The target is a DUF2845 domain-containing protein from Catenovulum sediminis: MHLRLTFLFFLCFIPTSFAEGFRCKTGQFIKTGDTVKDVIAKCGKPDDKSFKYVEVVKRDKVKKLKQIIWIYKPGKFQFEQHLTIYNRKVTAIERGARIK

The starting binder is a nanobody of 117 residues: QVQLVESGGGLVQPGGSLRLSCAASRSLPFFWESGWYRQAPGKERESVASHFELLPAKYADSVKGRFTISRDNAKNTVYLQMNSLKPEDTAVYYCTTEDFLTFETSWGQGTQVTVSS

Here is the predicted structure of the unmutated complex.
Amino acid sequence: MHLRLTFLFFLCFIPTSFAEGFRCKTGQFIKTGDTVKDVIAKCGKPDDKSFKYVEVVKRDKVKKLKQIIWIYKPGKFQFEQHLTIYNRKVTAIERGARIK
Amino acid sequence: QVQLVESGGGLVQPGGSLRLSCAASRSLPFFWESGWYRQAPGKERESVASHFELLPAKYADSVKGRFTISRDNAKNTVYLQMNSLKPEDTAVYYCTTEDFLTFETSWGQGTQVTVSS
């Protein structure tokens, strides 16, 4: 009776918060939580940069927060990688347009 | 906002050398790009050299091997060493900085470089 092995495998599955990440032209891997120094050392200067405003509600007041976006283009036929920078760290990585 | 003051321009003969300095009003943080632009009379301003910390400097093709950008962080100063100067290098040279975390850009007042016999 080997039912216990099935339960251990199921109970050992910890849903990971998949860190968003990508591999840049240098072959190095960037993930959320990396510092801006790490990103520069691994992948070099961003290919482009932008910003966006997001609205947050604090004490019933709407405030605009400026989010800095660093854009990397890993290679032809891959997707642009849009890195949200906050407090000198990568807080989010989103795919942008396919690179032609 | 950072204030930039250029110095070191002047008149020089072809084949000569000049060193331009760009003093910043405060230390330049790690995530700044420093650069030199030039503008000849009747021409558009063009990038000459740029440097982002930890990365190799980049140069316009017309100045590669003759010009070298560098910085001295202890003095808050960016340099442009210009060797083997040619008459076509005659221009007003501007120092620039760009903060990649705020997108703030600063420009110096410019310094005249004249290369003629």
């Amino acid at each position: 009776m080997h039912l216990r092995l099935t339960f251990l495998f199921f109970l050992c599955f910890i849903p990971t918060s998949f860190a968003e990440g990508f591999r840049c032209k240098t072959g190095q891997f960037i993930k959320t939580g990396d510092t801006v120094k790490d990103v520069i050392a691994k992948c070099g200067k961003p290919d482009d940069k932008s910003f966006k405003y997001v609205e947050v509600v604090k004490r019933d007041k709407v405030k605009k927060l400026k989010q800095i976006i660093w854009i990397y283009k890993p290679g032809k036929f891959q997707f642009e990688q849009h890195l949200t920078i906050y407090n000198r760290k990568v807080t989010a990585i989103e795919r942008g347009a396919r690179i032609k | 906002q950072v204030q930039l003051v250029e110095s070191g321009g002047g008149l020089v003969q072809p084949g000569g050398s000049l060193r331009l300095s760009c003093a910043a009003s405060r230390s330049l943080p790690f995530f700044w790009e420093s650069g030199w632009y030039r503008q000849a009379p009747g021409k558009e301003r063009e990038s000459v050299a740029s440097h982002f910390e930890l990365l190799p400097a980049k140069y316009a093709d017309s100045v590669k091997g003759r010009f070298t950008i560098s910085r001295d962080n202890a003095k808050n100063t960016v340099y442009l060493q210009m060797n083997s100067l040619k008459p076509e290098d005659t221009a007003v040279y501007y120092c620039t900085t760009e903060d990649f975390l705020t997108f703030e850009t600063s420009w110096g007042q410019g310094t005249q470089v004249t290369v003629s016999s």

The site mixes hydrophobic surface with positive charge. The target presents V36, K37 and I40 on a helix, G44, K45, P46 and R88 in loops, and K49, S50, F51, I68 and W70 on strands.

With each chain numbered sequentially, the binder's CDR1 sets F30 and F31 against the helix and forms a salt bridge from E33 to target K45. In CDR2, F52 and L55 also meet K45. CDR3 covers the strands with F100, L101 and F103, while its E98 pairs with target K49.

Each mutant is made from the best design so far, called the template. Nothing here is measured: structures and binding effects alike are computational predictions.

## Mutant 1: S34T

Modelled in complex with the target, the S34T mutant appears to be a far stronger binder. Neither serine nor threonine at this CDR1 position touches the target steadily. Elsewhere, binder L54 gains contact with target K37, and binder L101 leaves target R88. The branched threonine may settle the neighbouring loops, though the contacts alone do not explain so large a gain. S34T enters the template.

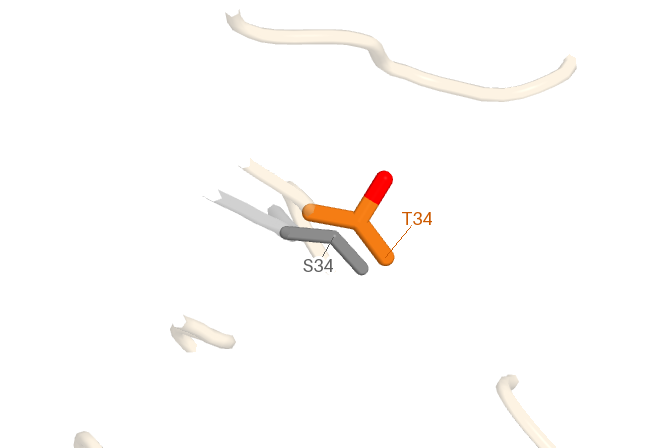
S34T, with no target residue near enough to draw; close-ups show the old side chain in gray, the new one in orange and target residues in blue. The close-ups each come from a single predicted structure, whose polar contacts are dashed; a bond that most other predictions lack is treated as absent in the text.

## Mutant 2: F30I

Judged against the template, F30I confers greatly diminished predicted binding. In the template, the ring of this CDR1 residue lies across V36, K37 and I40 of the target helix. With isoleucine, the binder cannot be placed reliably. A short, branched side chain probably fails here to cover the surface that a flat ring spans, and F30 stays.

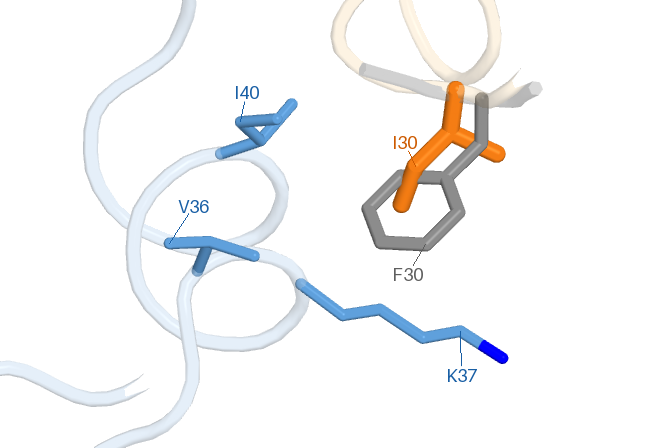
F30I beside target V36, K37 and I40.

## Mutant 3: F30K, L55F and F103G

Together, F30K, L55F and F103G are predicted to render the binder far less potent at binding. In the template, F30 meets the target helix, L55 meets target I40, G44 and K45, and F103 covers the strands. The mutant has no dependable placement. Plausible causes include a lysine facing target K37, extra bulk at 55 and the missing side chain at 103, but they cannot be separated. None of the changes is kept.

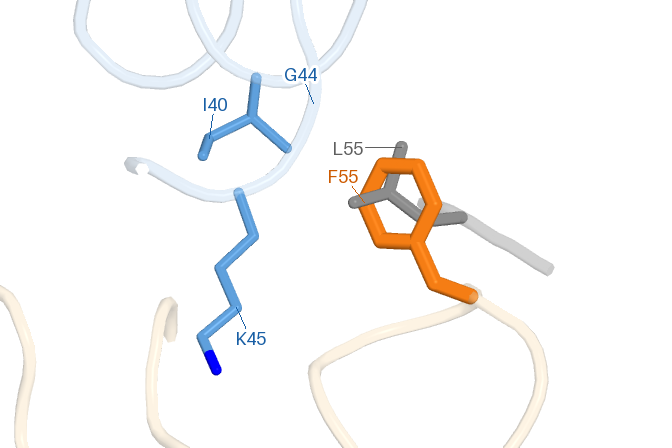
L55F with target I40, G44 and K45.

## Mutant 4: F103L

The thing to know about F103L is that it strengthens the modelled interaction. The CDR3 phenylalanine rests on target K49, S50, F51 and I68, and leucine keeps all but F51. An aromatic ring thus seems unnecessary, and a smaller hydrophobic side chain may fit these strands more comfortably. The template now carries S34T and F103L.

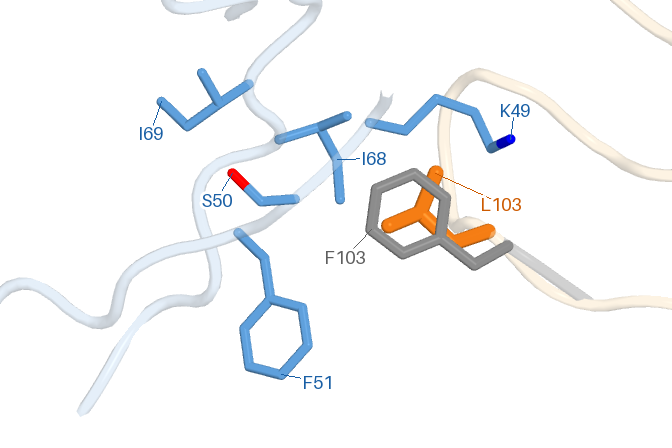
F103L against target K49, S50, F51 and I68.

## Mutant 5: L55D

Modelling suggests that, upon L55D, the binder loses much of its affinity. The CDR2 leucine touches target I40, G44 and K45. Aspartate stays by G44 and forms a hydrogen bond to the K45 backbone, but gives up I40, while binder K58 comes close to the like-charged K45. In this template, the new bond may not repay the lost packing and added repulsion. L55 remains.

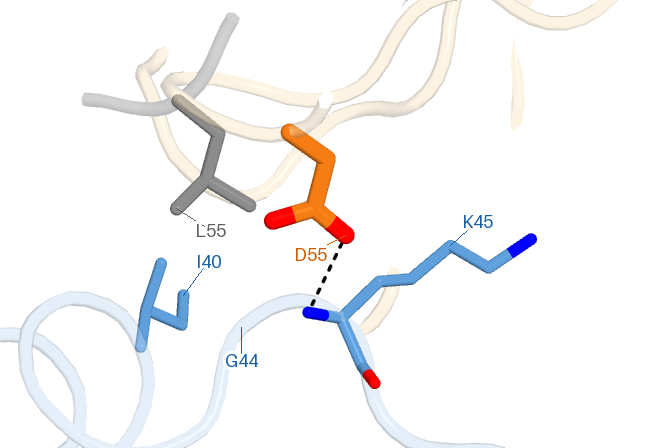
L55D near target I40, G44 and K45.

## Mutant 6: F30Q, L101N and L103V

With F30Q, L101N and L103V, the binder is expected to hold the target far less firmly. Polar amides replace the hydrophobic groups that meet the target helix and W70, and valine shortens the side chain on the strands. No trustworthy complex emerges. Loss of hydrophobic coverage is a reasonable guess, with no single change to blame, and the template stands.

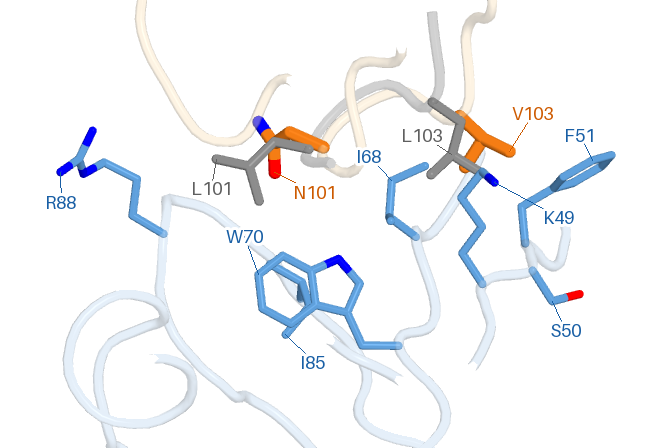
L103V and L101N among target K49, S50, F51, I68 and W70.

## Mutant 7: F30I

The F30I mutant, now modelled with L103 in place, again seems a far weaker binder. This time the complex can be inspected: I30 has no lasting contact with target V36, K37 or I40. Binder F31 takes up V36 and K37, and binder L103 reaches target F51, but these gains apparently do not replace the ring at 30. The change is dropped.

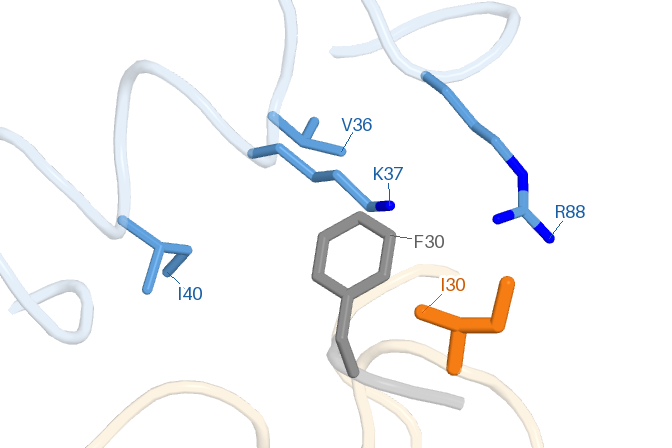
F30I with target V36, K37, I40 and R88.

## Mutant 8: E53S

Compared with the template, E53S makes little difference to predicted binding. The CDR2 glutamate has no stable partner on the target, and serine only grazes I40. Binder F52 gains target P46 and binder L103 gains target F51, while binder L54 and L55 both lose I40. These shifts may roughly cancel. The template keeps E53.

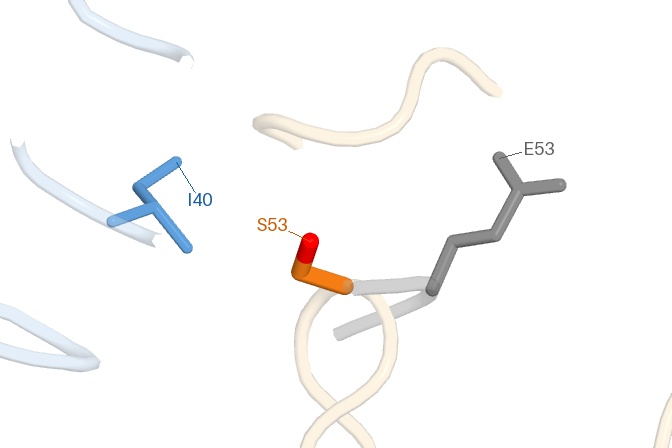
E53S next to target I40.

## Mutant 9: E33R, L54I and F100H

By prediction, E33R, L54I and F100H leave the binder far less able to bind. In the template, E33 pairs with target K45, L54 leans on target K37 and I40, and F100 sits among target K45, P46, K49 and W70. The mutant's position is too uncertain to yield contacts. Arginine would turn an attraction to K45 into a repulsion, although the other changes may also cost something. All three are discarded.

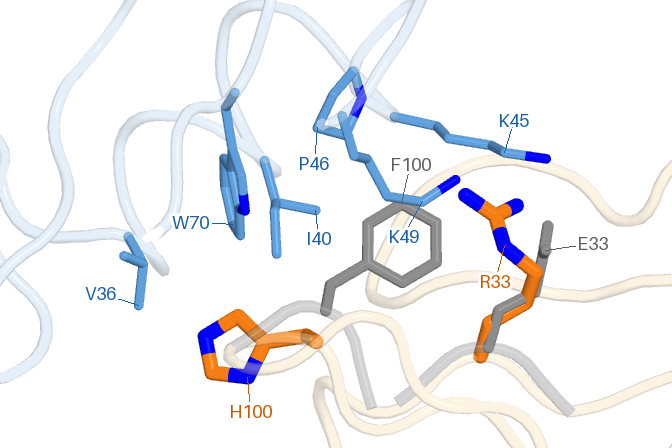
F100H and E33R, with the mutant laid onto the template's pose, near target K45, P46, K49 and W70.

## Mutant 10: L54D

L54D weakens the computed interaction with the target. The CDR2 leucine lies against target K37 and I40, whereas aspartate finds no steady partner, even with that lysine nearby. CDR1 also rearranges, with F30 losing target V36 and I40 as F31 moves onto the helix. Hydrophobic contact seems more useful here than an opposite charge, and L54 stays.

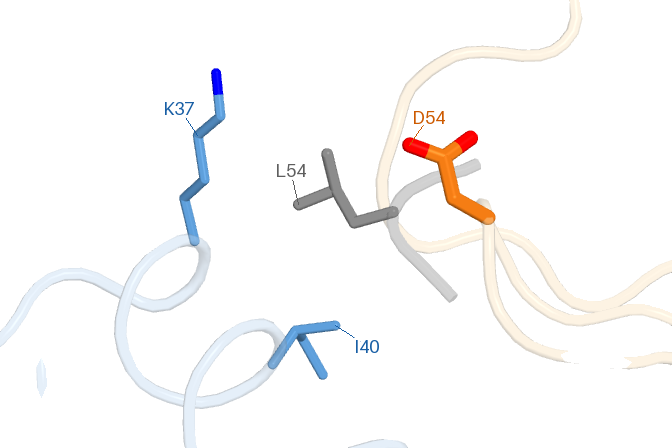
L54D beside target K37 and I40.

## Mutant 11: A57P

Upon A57P, modelling suggests, the binder retains about the same affinity. Neither residue at this CDR2 position engages the target, and the only new contact is between binder L103 and target F51. The loop appears to tolerate the stiffness of proline without profiting from it. The template is unchanged.

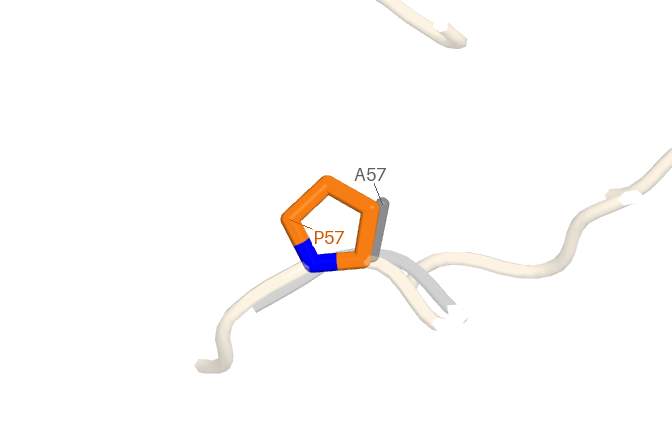
A57P, with no target residue close enough to show.

## Mutant 12: F31I, L101I and L103S

With F31I, L101I and L103S, the modelled binder holds the target less firmly. Position 31 trades target R88 for V36, I40 and W70, and position 101 moves from W70 to V36. S103 merely brushes target K49, giving up S50 and I68. Meanwhile, binder F30 loses V36 and I40, and binder F52 loses I40. The new contacts may come at the expense of better ones, though no change is tested alone. None is carried forward.

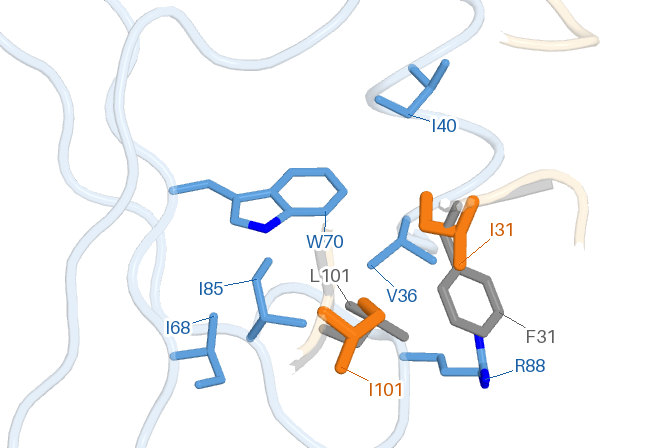
L101I and F31I with target V36, I40, W70 and R88.

## Mutant 13: F30L

In the modelled complex, the F30L mutant looks like a much weaker binder. Leucine loses the ring's hold on target V36, K37 and I40, and binder F31 takes over those residues. Leucine branches differently from isoleucine yet fares similarly in this template, which points to the reach and flat face of phenylalanine as the useful features. F30 is retained.

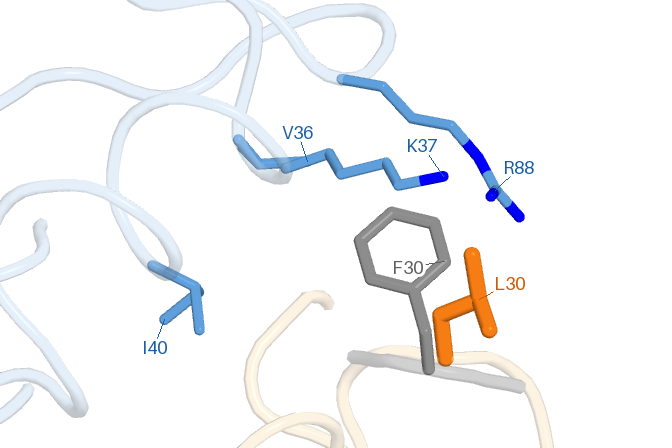
F30L near target V36, K37, I40 and R88.

## Mutant 14: F100W

Set against the template, F100W confers sharply reduced predicted binding. Tryptophan at this CDR3 position keeps the same target neighbours, K45, P46, K49 and W70, along with the backbone hydrogen bond to W70. Binder L103 also gains target F51. The contacts do not explain the loss, though the larger ring may strain a snug fit. F100 stays.

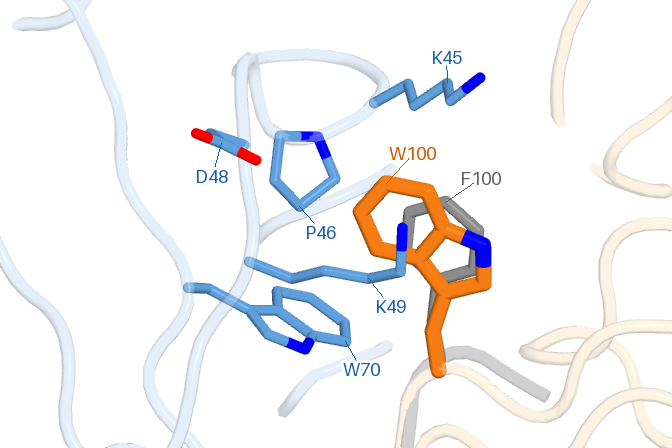
F100W among target K45, P46, K49 and W70.

## Mutant 15: F31W, E53S and L55D

F31W, E53S and L55D together are predicted to make the binder more potent at binding than the template. W31 rests on target R88 as F31 does, S53 skims target I40, and D55 trades I40 for a hydrogen bond to the target K45 backbone. Binder F52 gains target P46 and binder L103 gains target F51, while binder L54 loses I40 and binder K58 approaches K45.

Alone, E53S is about neutral and L55D is strongly unfavourable, so context evidently matters. The broad tryptophan ring may lie better against arginine, or removing the E53 charge may make a nearby aspartate easier to accommodate. No mutant isolates F31W, so the credit belongs to the combination. All three changes enter the template.

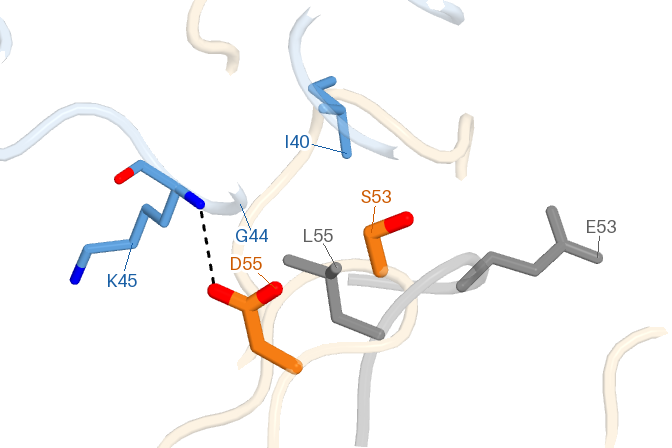
L55D and E53S with target I40, G44 and K45.

## Mutant 16: A57S

A57S leaves the predicted interaction essentially alone. Like alanine, serine makes no persistent contact with the target, and nothing shifts elsewhere. This agrees with the proline result in placing position 57 outside the working interface. The template keeps A57.

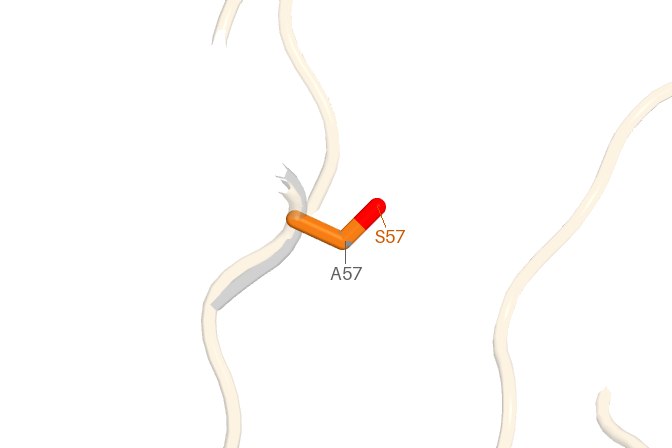
A57S, with no target residue within drawing distance.

## Mutant 17: F30I

Modelling suggests that, upon F30I in this template, the binder roughly keeps its affinity. I30 stays on target K37 and I40, losing only V36. Binder W31 gains target V36 and W70, and binder L101 also reaches V36. These neighbours may now cover what isoleucine leaves open, which would explain why a change that is costly in earlier templates is tolerated here. With no clear gain, F30 stays.

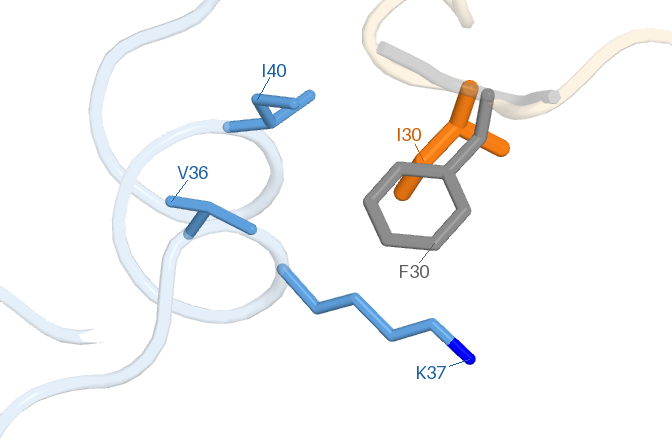
F30I against target V36, K37 and I40.

## Mutant 18: F100H

With F100H, the binder is predicted to grip the target far less firmly. Histidine keeps the backbone hydrogen bond to target W70 and adds a hydrogen bond to target K49, but loses P46. Binder F52 also leaves P46, binder E98 no longer lies against K49, and binder L103 leaves target S50. A smaller, polar ring seems a poor substitute between the lysine stems, proline and tryptophan. The template keeps F100.

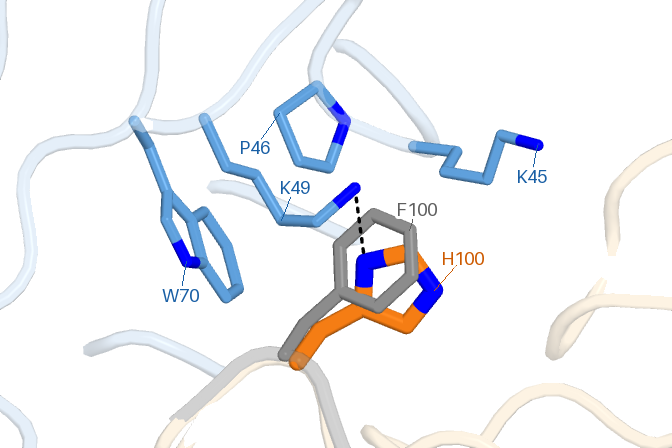
F100H with target K45, P46, K49 and W70.

## Mutant 19: P56S

Modelled with the target, the P56S mutant seems no different as a binder. Neither proline nor serine at this CDR2 position makes steady contact, and the loop apparently does not depend on the rigidity of proline. The change is not adopted.

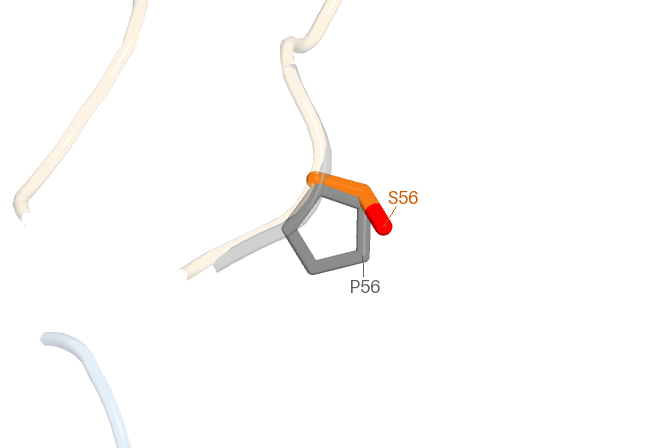
P56S, with no target residue near enough to appear.

## What the predictions favour

The best design is mutant 15, which carries F31W, S34T, E53S, L55D and F103L: QVQLVESGGGLVQPGGSLRLSCAASRSLPFWWETGWYRQAPGKERESVASHFSLDPAKYADSVKGRFTISRDNAKNTVYLQMNSLKPEDTAVYYCTTEDFLTLETSWGQGTQVTVSS

It is predicted to bind far better than the starting nanobody. Its interface is modelled with confidence and includes a backbone hydrogen bond from binder T102 to target K66.

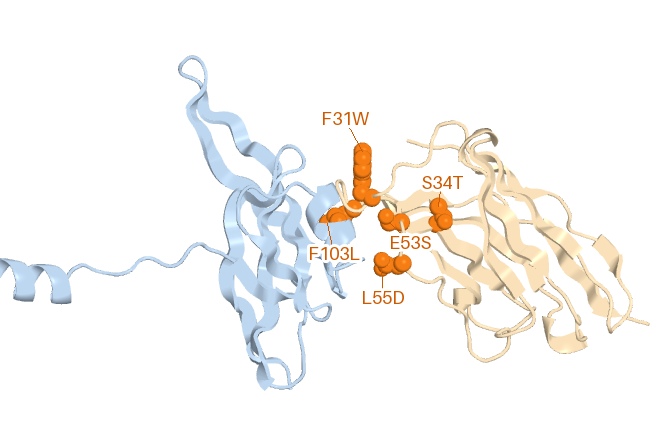
The whole final complex, with the target in pale blue, the binder in pale orange and the side chains that differ from the start as orange spheres.

The predictions favour hydrophobic coverage of the target's helix and strands. Binder position 100 is the most exacting, with phenylalanine well ahead of both tryptophan and histidine. Phenylalanine is also the dependable choice at 30, where isoleucine is tolerated only alongside W31, S53 and D55. Leucine is preferred to phenylalanine at 103 and to aspartate at 54, and threonine is favoured at 34 despite making no steady contact. Binder F52 and L101 add further hydrophobic contact, while E33 and E98 pair with target K45 and K49, although none of these four is changed alone. Positions 56 and 57 appear tolerant.

The predictions argue against making the main hydrophobic contacts polar, and against adding acids simply because the site is rich in lysine. Aspartate at 55 is favoured only in company with W31 and S53, so those changes are best carried together.